Fitting a helical minibinder to a thioredoxin-like protein

The chemical problem at this site on the thioredoxin-like protein is that greasy and polar groups sit side by side. Leucine, methionine and aromatic side chains on its helices lie among acidic residues and asparagine-rich loops, so a binder has to cover hydrophobic surface without stripping water from polar groups that then find no partner.

Target sequence: MSYMLSHLENGYQVDQAILSEEDRVVVIRFGHDWDPMCMKMDEVLYNIAEKVKNFAVIYLVDITKVPDFNKMYELYDPCTVMFFFRNKHIMIDLGTGNNNKINWTLEDKQEMIDIIETVYRGARKGREVFSYTGSTGGGLSTRMQDNEFWKSIH

Starting minibinder, 90 residues: FTQANEDRLERMKEDFRDDLVDFLEENPDFEGEVDPDDIISQFDTEEGQNSLSSLLDRMDADPNISEKSRYQLPYLKNFLRLYKRLAAQR

Co-folded model of the target and the binder:
Amino acid sequence: MSYMLSHLENGYQVDQAILSEEDRVVVIRFGHDWDPMCMKMDEVLYNIAEKVKNFAVIYLVDITKVPDFNKMYELYDPCTVMFFFRNKHIMIDLGTGNNNKINWTLEDKQEMIDIIETVYRGARKGREVFSYTGSTGGGLSTRMQDNEFWKSIH
Amino acid sequence: FTQANEDRLERMKEDFRDDLVDFLEENPDFEGEVDPDDIISQFDTEEGQNSLSSLLDRMDADPNISEKSRYQLPYLKNFLRLYKRLAAQR
Repeated sequence: MSYMLSHLENGYQVDQAILSEEDRVVVIRFGHDWDPMCMKMDEVLYNIAEKVKNFAVIYLVDITKVPDFNKMYELYDPCTVMFFFRNKHIMIDLGTGNNNKINWTLEDKQEMIDIIETVYRGARKGREVFSYTGSTGGGLSTRMQDNEFWKSIH
Repeated sequence: FTQANEDRLERMKEDFRDDLVDFLEENPDFEGEVDPDDIISQFDTEEGQNSLSSLLDRMDADPNISEKSRYQLPYLKNFLRLYKRLAAQR
């Protein structure tokens, strides 16, 4: 599935991808196409790409070929997903304590769509931190909605 | 280089200013006062941009900034780098 998604081949291309979108979330998966965790994430991303195309675009980056961001973003995990909107990195609180990235494999397609949509809606309003608690099928925290969370993402 | 790109550059300067102000408010003991009105104009020259980069480097080297700011600083440095890259396409 990874070969079906767009790859960015150097730091310049990563920059241009982030800079090219005014009204869509830029979703970047950092890792390797051959890594089992990336393969699972990429299957999810591939299957949702068409469904989210009106508000998101998805790119893959090989962290060995493009090492430019490794230290800066602490890309030490096998699979990392990050979000950008209007040239700015977007934080999302998924209950893991690391709001800068998704550094585990999320296998639930609908949960990934919901996360991306949450980022999109909040980022358009200038929010810098978002919270999402989904169903338990993807291994995320099951802490359900706090009214303060819902107010903070809208 | 289009008008849309010029508008993006302007928005990026404003976003950078706002983020830098937020950093300074989070870290009141940091010795690097910057007038918010001067931040935007510093993007107009290479010397000004180098001053912003130097400010960010001093923030990065300061052991006393908050942990929240420590985690956000790489993204602020990258945002300045992205501005410079887009501006270089003029």

All structures and outcomes here are computed predictions, with no affinity measurements behind them. Mutations are always in the binder, and each variant is built from and compared with the incumbent, the best design so far.

1. Arg8Lys with Tyr71Gln likely gives a better binder than the starting design, and becomes the incumbent. On helix 1, Lys8 keeps arginine's salt bridge to target Glu22 and its hydrogen bond to the target's Leu19 backbone, and adds contact with target Asn87. On helix 4, Gln71 only grazes target Asn100, as tyrosine does. The binder shifts, gaining a hydrogen bond from its Arg11 to target Asn87 and losing one from its Gln89 to target Gln16. Better seating of helix 1 may explain the gain, but neither mutation is tested alone.

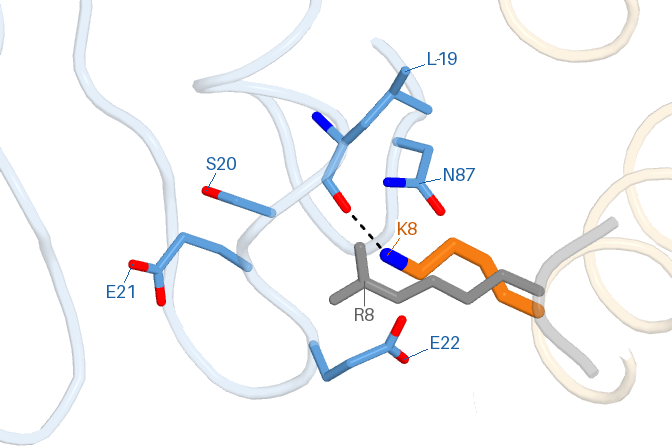
Arg8Lys near target Leu19, Glu22 and Asn87, with the old side chain gray, the new one orange and target residues blue. The close-ups each come from a single predicted structure, whose polar contacts are dashed; the text counts only contacts that most of the models share.

2. The predicted effect of Lys8Asp, Arg11Gln and Tyr75Ser on binding is strongly unfavorable, so the incumbent stays. No reliable bound arrangement emerges, leaving only the old contacts to reason from. Binder Lys8 and Arg11 both pair with target Glu22, while binder Tyr75 lies against target Tyr73, Met82, His89 and Asn100. Removing both positive charges and putting an acid beside Glu22 is a plausible cause; the serine's share cannot be separated.

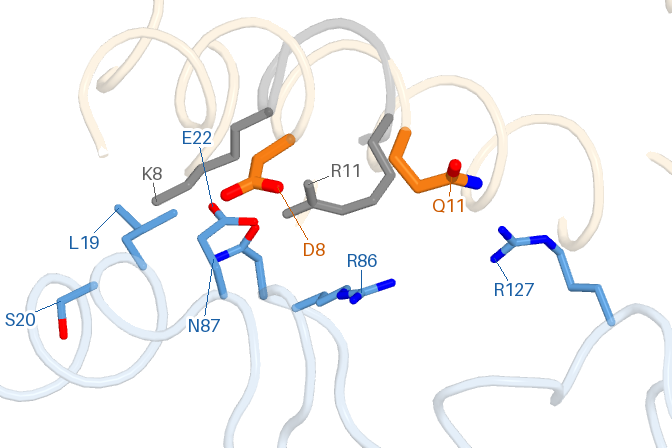
Lys8Asp and Arg11Gln overlaid on the incumbent's pose, near target Glu22, Arg86 and Asn87.

3. Asp15Asn, Asp18Gly and Leu82Gln leave the modelled hold on the target far looser, with no dependable placement, and are dropped. In the incumbent, binder Asp18 touches target Arg127, which binder Asp15 just brushes, and Leu82 on helix 4 covers target Asp15 and Leu19. An amide probably suits that leucine surface poorly, and glycine may also destabilize helix 1.

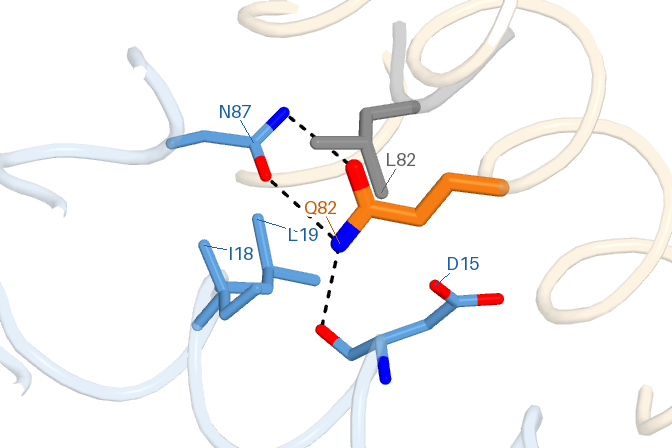
Leu82Gln beside target Asp15, Ile18 and Leu19.

4. Once Phe79Met, Leu82Ile and Arg85Gln are made, the predicted interaction is about as strong as before, and the incumbent is kept. Ile82 retains leucine's contacts and adds target Ile18. Met79 only skims target Lys88, where phenylalanine rests on both Asn87 and Lys88. Gln85 still touches target Asp15 but gives up the salt bridge and the contact with target Tyr12. As the binder shifts, its Asp15 replaces its Asp19 as the salt-bridge partner of target Lys88. Gains and losses may simply cancel.

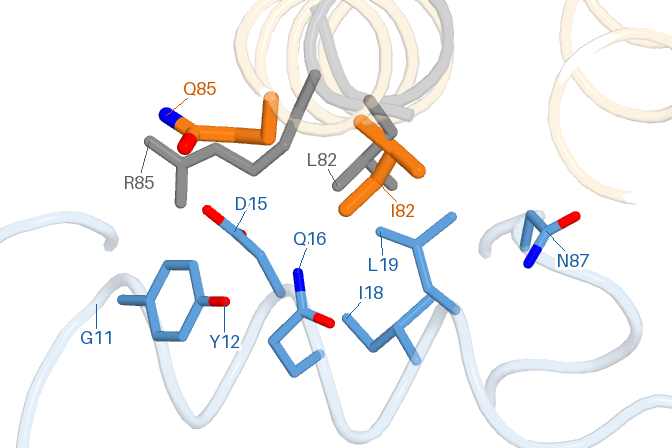
Leu82Ile and Arg85Gln facing target Tyr12, Asp15, Ile18 and Leu19.

5. When Pro74Ala and Arg85Phe are applied, binding should weaken sharply, so neither is kept. Ala74 hardly reaches target Met72, against which proline sits. Phe85 spreads over target Tyr12, Asp15, Gln16 and Leu19 but cannot form a salt bridge. Variant 4 tolerates losing that bridge, so the accompanying shift may matter more: it brings binder Asp19 near target Glu128 and binder Glu67 near target Glu74, acid against acid.

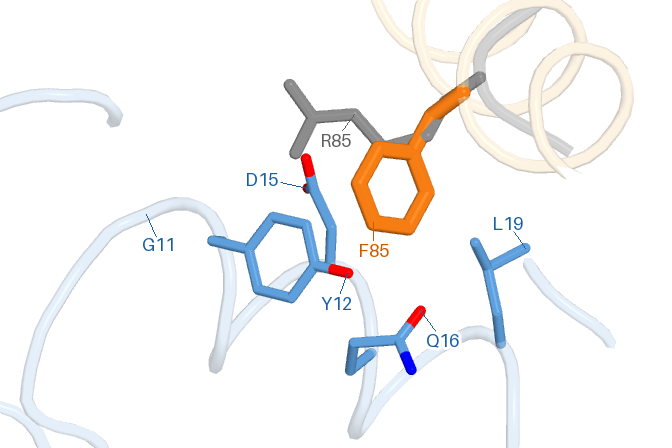
Arg85Phe with target Tyr12, Asp15, Gln16 and Leu19.

6. Introduced into the incumbent, Lys8Gln, Tyr75Trp and Arg85Lys produce a large predicted loss in binding and are discarded. There is no trustworthy complex to inspect. Gln8 lacks the charge that pairs with target Glu22, tryptophan may crowd the space by target Tyr73 and His89, and Lys85 offers target Asp15 the same charge in a different shape. Any of these could contribute.

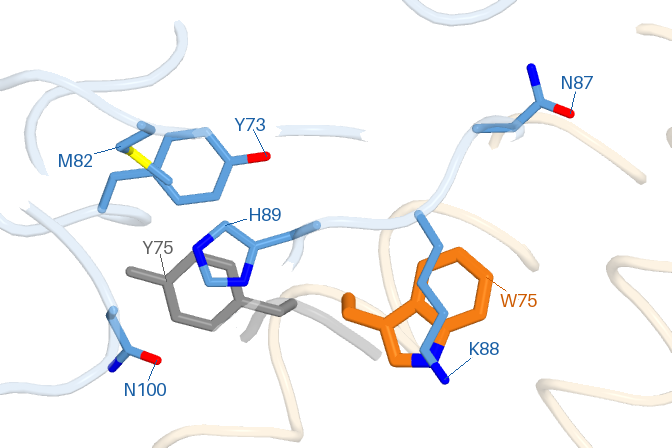
Tyr75Trp overlaid on the incumbent's pose, among target Tyr73, Met82, His89 and Asn100.

7. Asp15Leu, Gln72Asp and Gln89Arg likely make a much poorer binder, with no well-defined docking, and the incumbent stands. Binder Gln72 leans on target Met91, while binder Asp15 and Gln89 only graze target Arg127 and Gln16, respectively. A carboxylate against methionine could be costly, but these modest contacts do not clearly explain so large a loss.

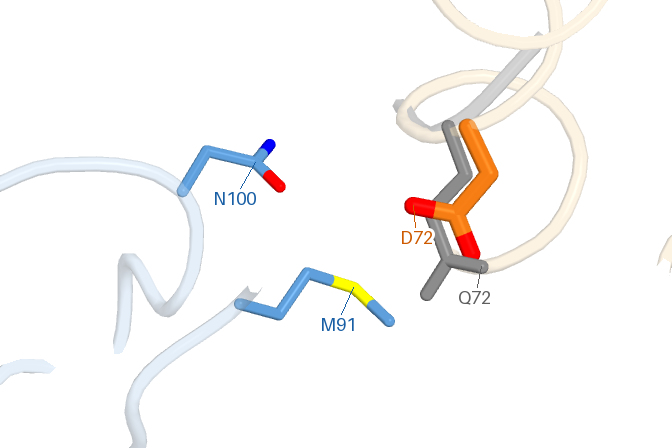
Gln72Asp overlaid on the incumbent's pose, beside target Met91 and Asn100.

8. For Lys8Gln, Tyr75Asp and Asn78Leu, the computed effect is strongly unfavorable, and the set is dropped. The variant cannot be placed with confidence. It removes the charge facing target Glu22, puts an acid near target Tyr73 and Met82, and deletes the amide through which binder Asn78 hydrogen-bonds to that tyrosine. Lys8Gln is shared with variant 6, which makes it a suspect without isolating it.

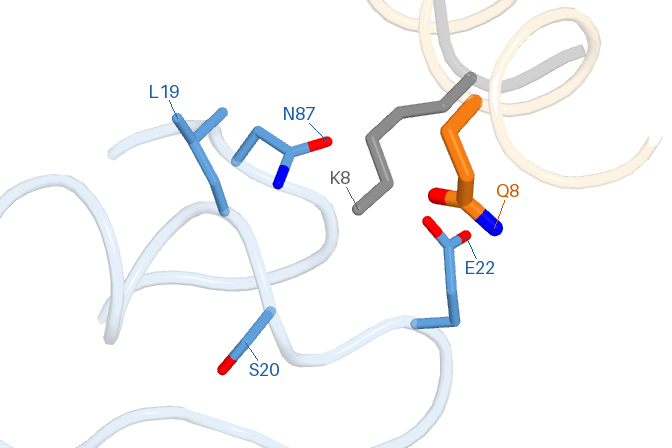
Lys8Gln overlaid on the incumbent's pose, near target Leu19, Glu22 and Asn87.

9. Asp18Asn, Phe79Gln and Leu86Asn leave the expected hold much looser, without a credible bound position, and are not kept. The original residues contact the target at Arg127, at Asn87 and Lys88, and at Leu19, respectively. As in variant 3, a leucine covering target Leu19 becomes an amide and binder Asp18 is lost, so either change could underlie both results.

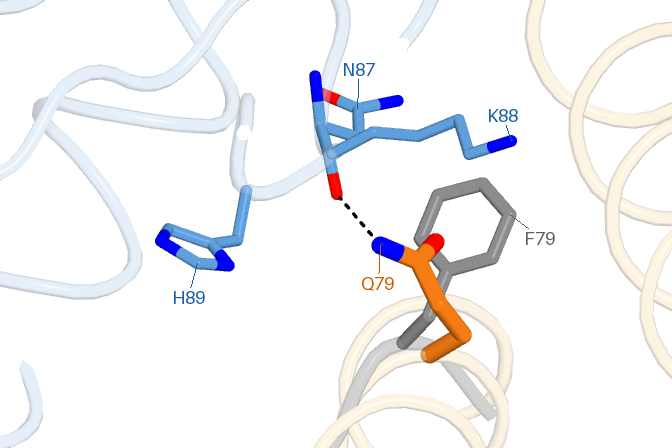
Phe79Gln next to target Asn87, Lys88 and His89.

10. Once Tyr75Thr, Asn78Tyr and Arg85Trp are made, the predicted interaction is badly undermined, and the incumbent remains. No convincing complex forms in the model. Binder Asn78 normally fits against target Met72 and Tyr73, and binder Arg85 against target Tyr12 and Asp15. Large rings at both positions may keep helix 4 from settling.

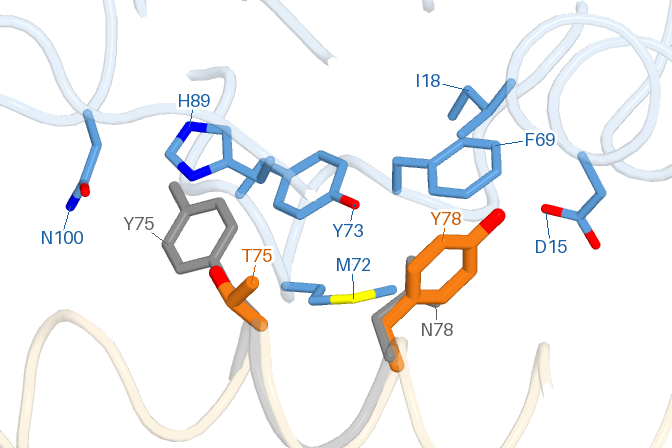
Asn78Tyr and Tyr75Thr overlaid on the incumbent's pose, with target Phe69, Met72, Tyr73 and His89.

11. With Lys8Glu and Lys68Leu applied, binding should weaken greatly, and both are discarded. The binder's placement is again uncertain. Its Lys68 has no stable target contact to lose, so the likelier cause is the charge reversal at position 8, which would turn attraction to target Glu22 into repulsion.

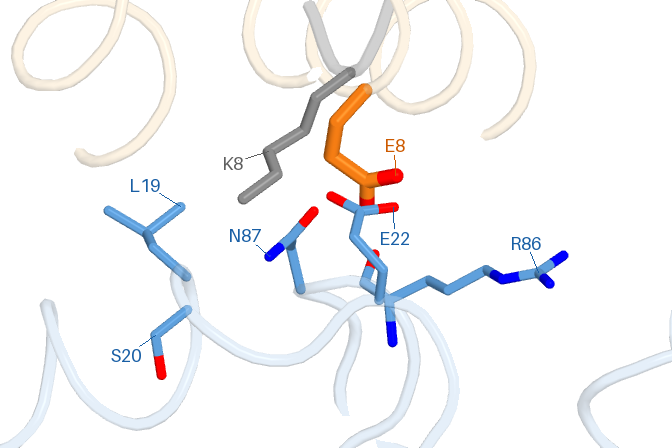
Lys8Glu overlaid on the incumbent's pose, near target Leu19, Glu22 and Asn87.

12. Introduced together, Asp22Ser, Tyr75Ser and Asn78Ile produce a predicted gain in binding and give a new incumbent. Ser22 gives up a salt bridge to target Arg143, Ser75 keeps only a light touch on target His89, and Ile78 trades asparagine's hydrogen bond for contact with target Phe69. The binder shifts, and its Gln71 now hydrogen-bonds to the backbone of target Gly97 and Asn99. A smaller residue at 75 may let helix 4 reseat. Tyr75Ser also appears in variant 2, which points suspicion there toward the charge changes.

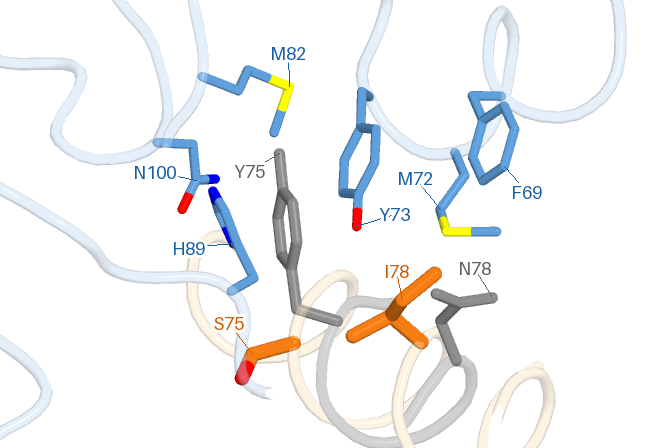
Asn78Ile and Tyr75Ser among target Phe69, Met72, Tyr73 and His89.

13. Thr2Ser, Glu14Asp and Phe79Asp likely make a better binder than the incumbent, and are carried forward. Positions 2 and 14 make no lasting target contact before or after. Asp79 stays against target Lys88 and adds a hydrogen bond to the target's His89 backbone, something a phenyl ring cannot offer. Binder Ser75 gains a hydrogen bond to His89 too, and binder Arg11 one to the backbone of target Arg86, although some packing goes, including binder Ile78 on target Phe69. This polar network probably explains the gain, though Asp79 is not tested alone.

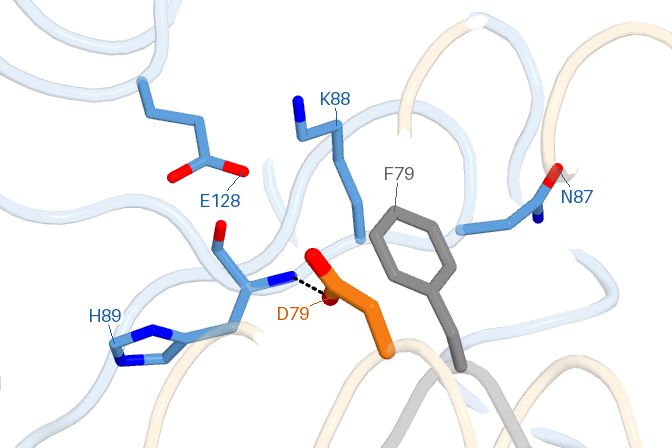
Phe79Asp with target Asn87, Lys88, His89 and Glu128.

14. The predicted effect of Phe30Tyr, Pro74Asn and Ala88Gly is favorable, and this variant takes over. In the incumbent, binder Pro74 only brushes target Met72, Glu74 and Asn100, whereas asparagine donates a hydrogen bond to the Met72 backbone. Binder Gln71 also settles against target Asn98 and Asn100. The new bond is a reasonable explanation, but positions 30 and 88, which lack steady target contacts, could act through the fold.

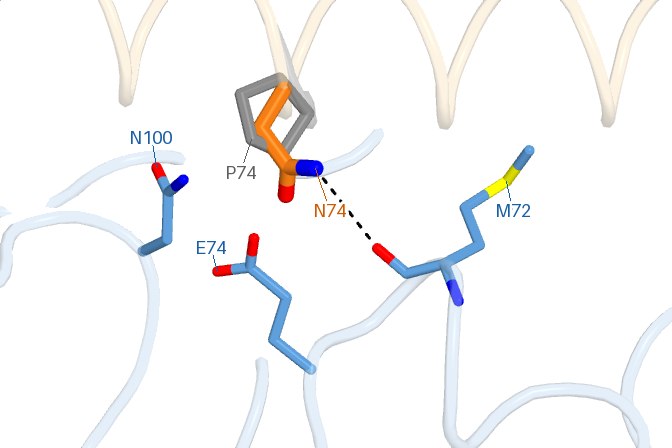
Pro74Asn beside target Met72, Glu74 and Asn100.

15. Asp19Gly and Ile78Val leave the modelled hold far looser, so the incumbent stays. Glycine removes an acid near target Glu128, but also the salt bridge to target Lys88. Valine touches target Met72 and Tyr73, where isoleucine spans Tyr73 and His89, and a shift brings binder Glu67 near target Glu74. Variant 4 supplies Lys88 with a substitute partner, but none appears here. That loss, a more flexible helix 1 and the altered packing may all contribute.

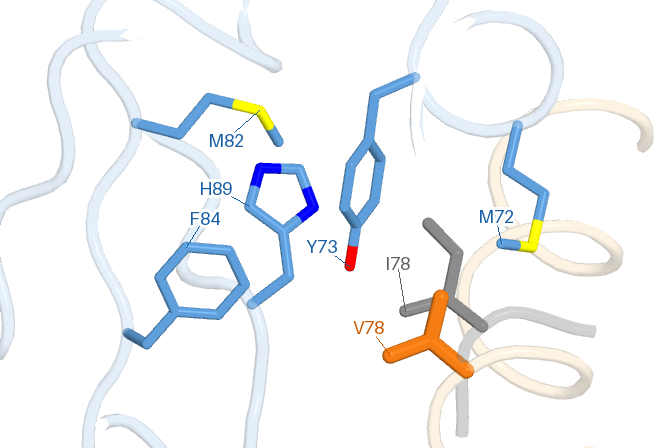
Ile78Val among target Met72, Tyr73, Met82, Phe84 and His89.

16. Once Lys8Tyr, Gln71Met and Lys77Glu are made, the predicted interaction is severely undermined, with no reliable docking, and none is kept. Tyr8 cannot form a salt bridge with target Glu22, and Met71 cannot reproduce glutamine's side-chain hydrogen bonds to target Gly97 and Asn99. Binder Lys77 only skims target Met72, so its replacement seems a less direct cause.

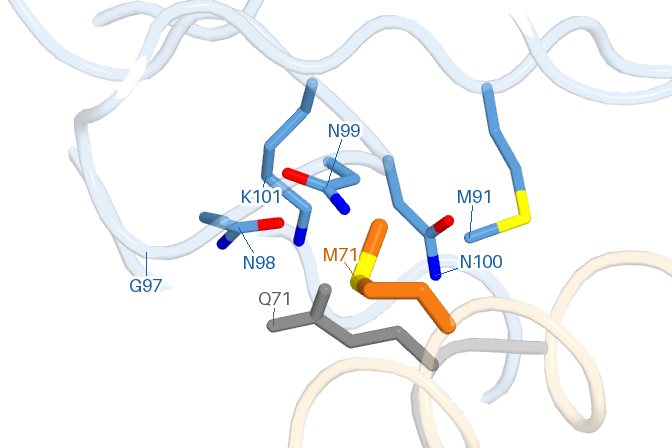
Gln71Met overlaid on the incumbent's pose, near target Gly97, Asn98, Asn99 and Asn100.

The best design overall is variant 14, which accumulates the mutations of variants 1, 12, 13 and 14. It is predicted to bind far better than the start, through a confidently modelled interface.

Final sequence: FSQANEDKLERMKDDFRDDLVSFLEENPDYEGEVDPDDIISQFDTEEGQNSLSSLLDRMDADPNISEKSRQQLNSLKIDLRLYKRLAGQR

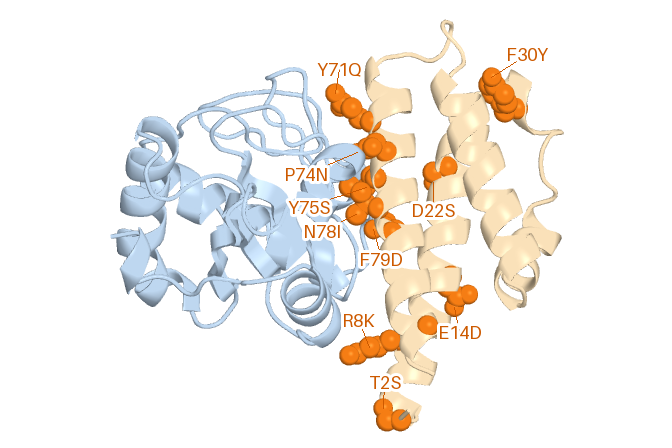
The final complex, with the target pale blue, the binder pale orange and side chains that differ from the start as orange spheres.

On binder helix 1, the predictions favor complementary charge: lysine at 8 facing target Glu22 and aspartate at 19 facing target Lys88, with arginine at 11 hydrogen-bonding to target Arg86 and Asn87. On helix 4 they favor compact polar side chains where the target offers hydrogen bonds, often through its backbone: Gln71 for target Gly97 and Asn99, Asn74 for target Met72, and Ser75 and Asp79 for target His89. Aliphatic residues suit the hydrophobic surface, with Ile78 on target Tyr73 and His89, and leucines at 82 and 86 over target Leu19. Binder Arg81 and Arg85 pair with target Asp15, although the bridge from 85 appears negotiable.

The predictions disfavor variants that remove the positive charge at 8, put amides over target Leu19, bring acids together across the interface, or add bulky rings at 75, 78 or 85. Since every variant combines mutations, these preferences are inferences, and they may change when the binder shifts on the target.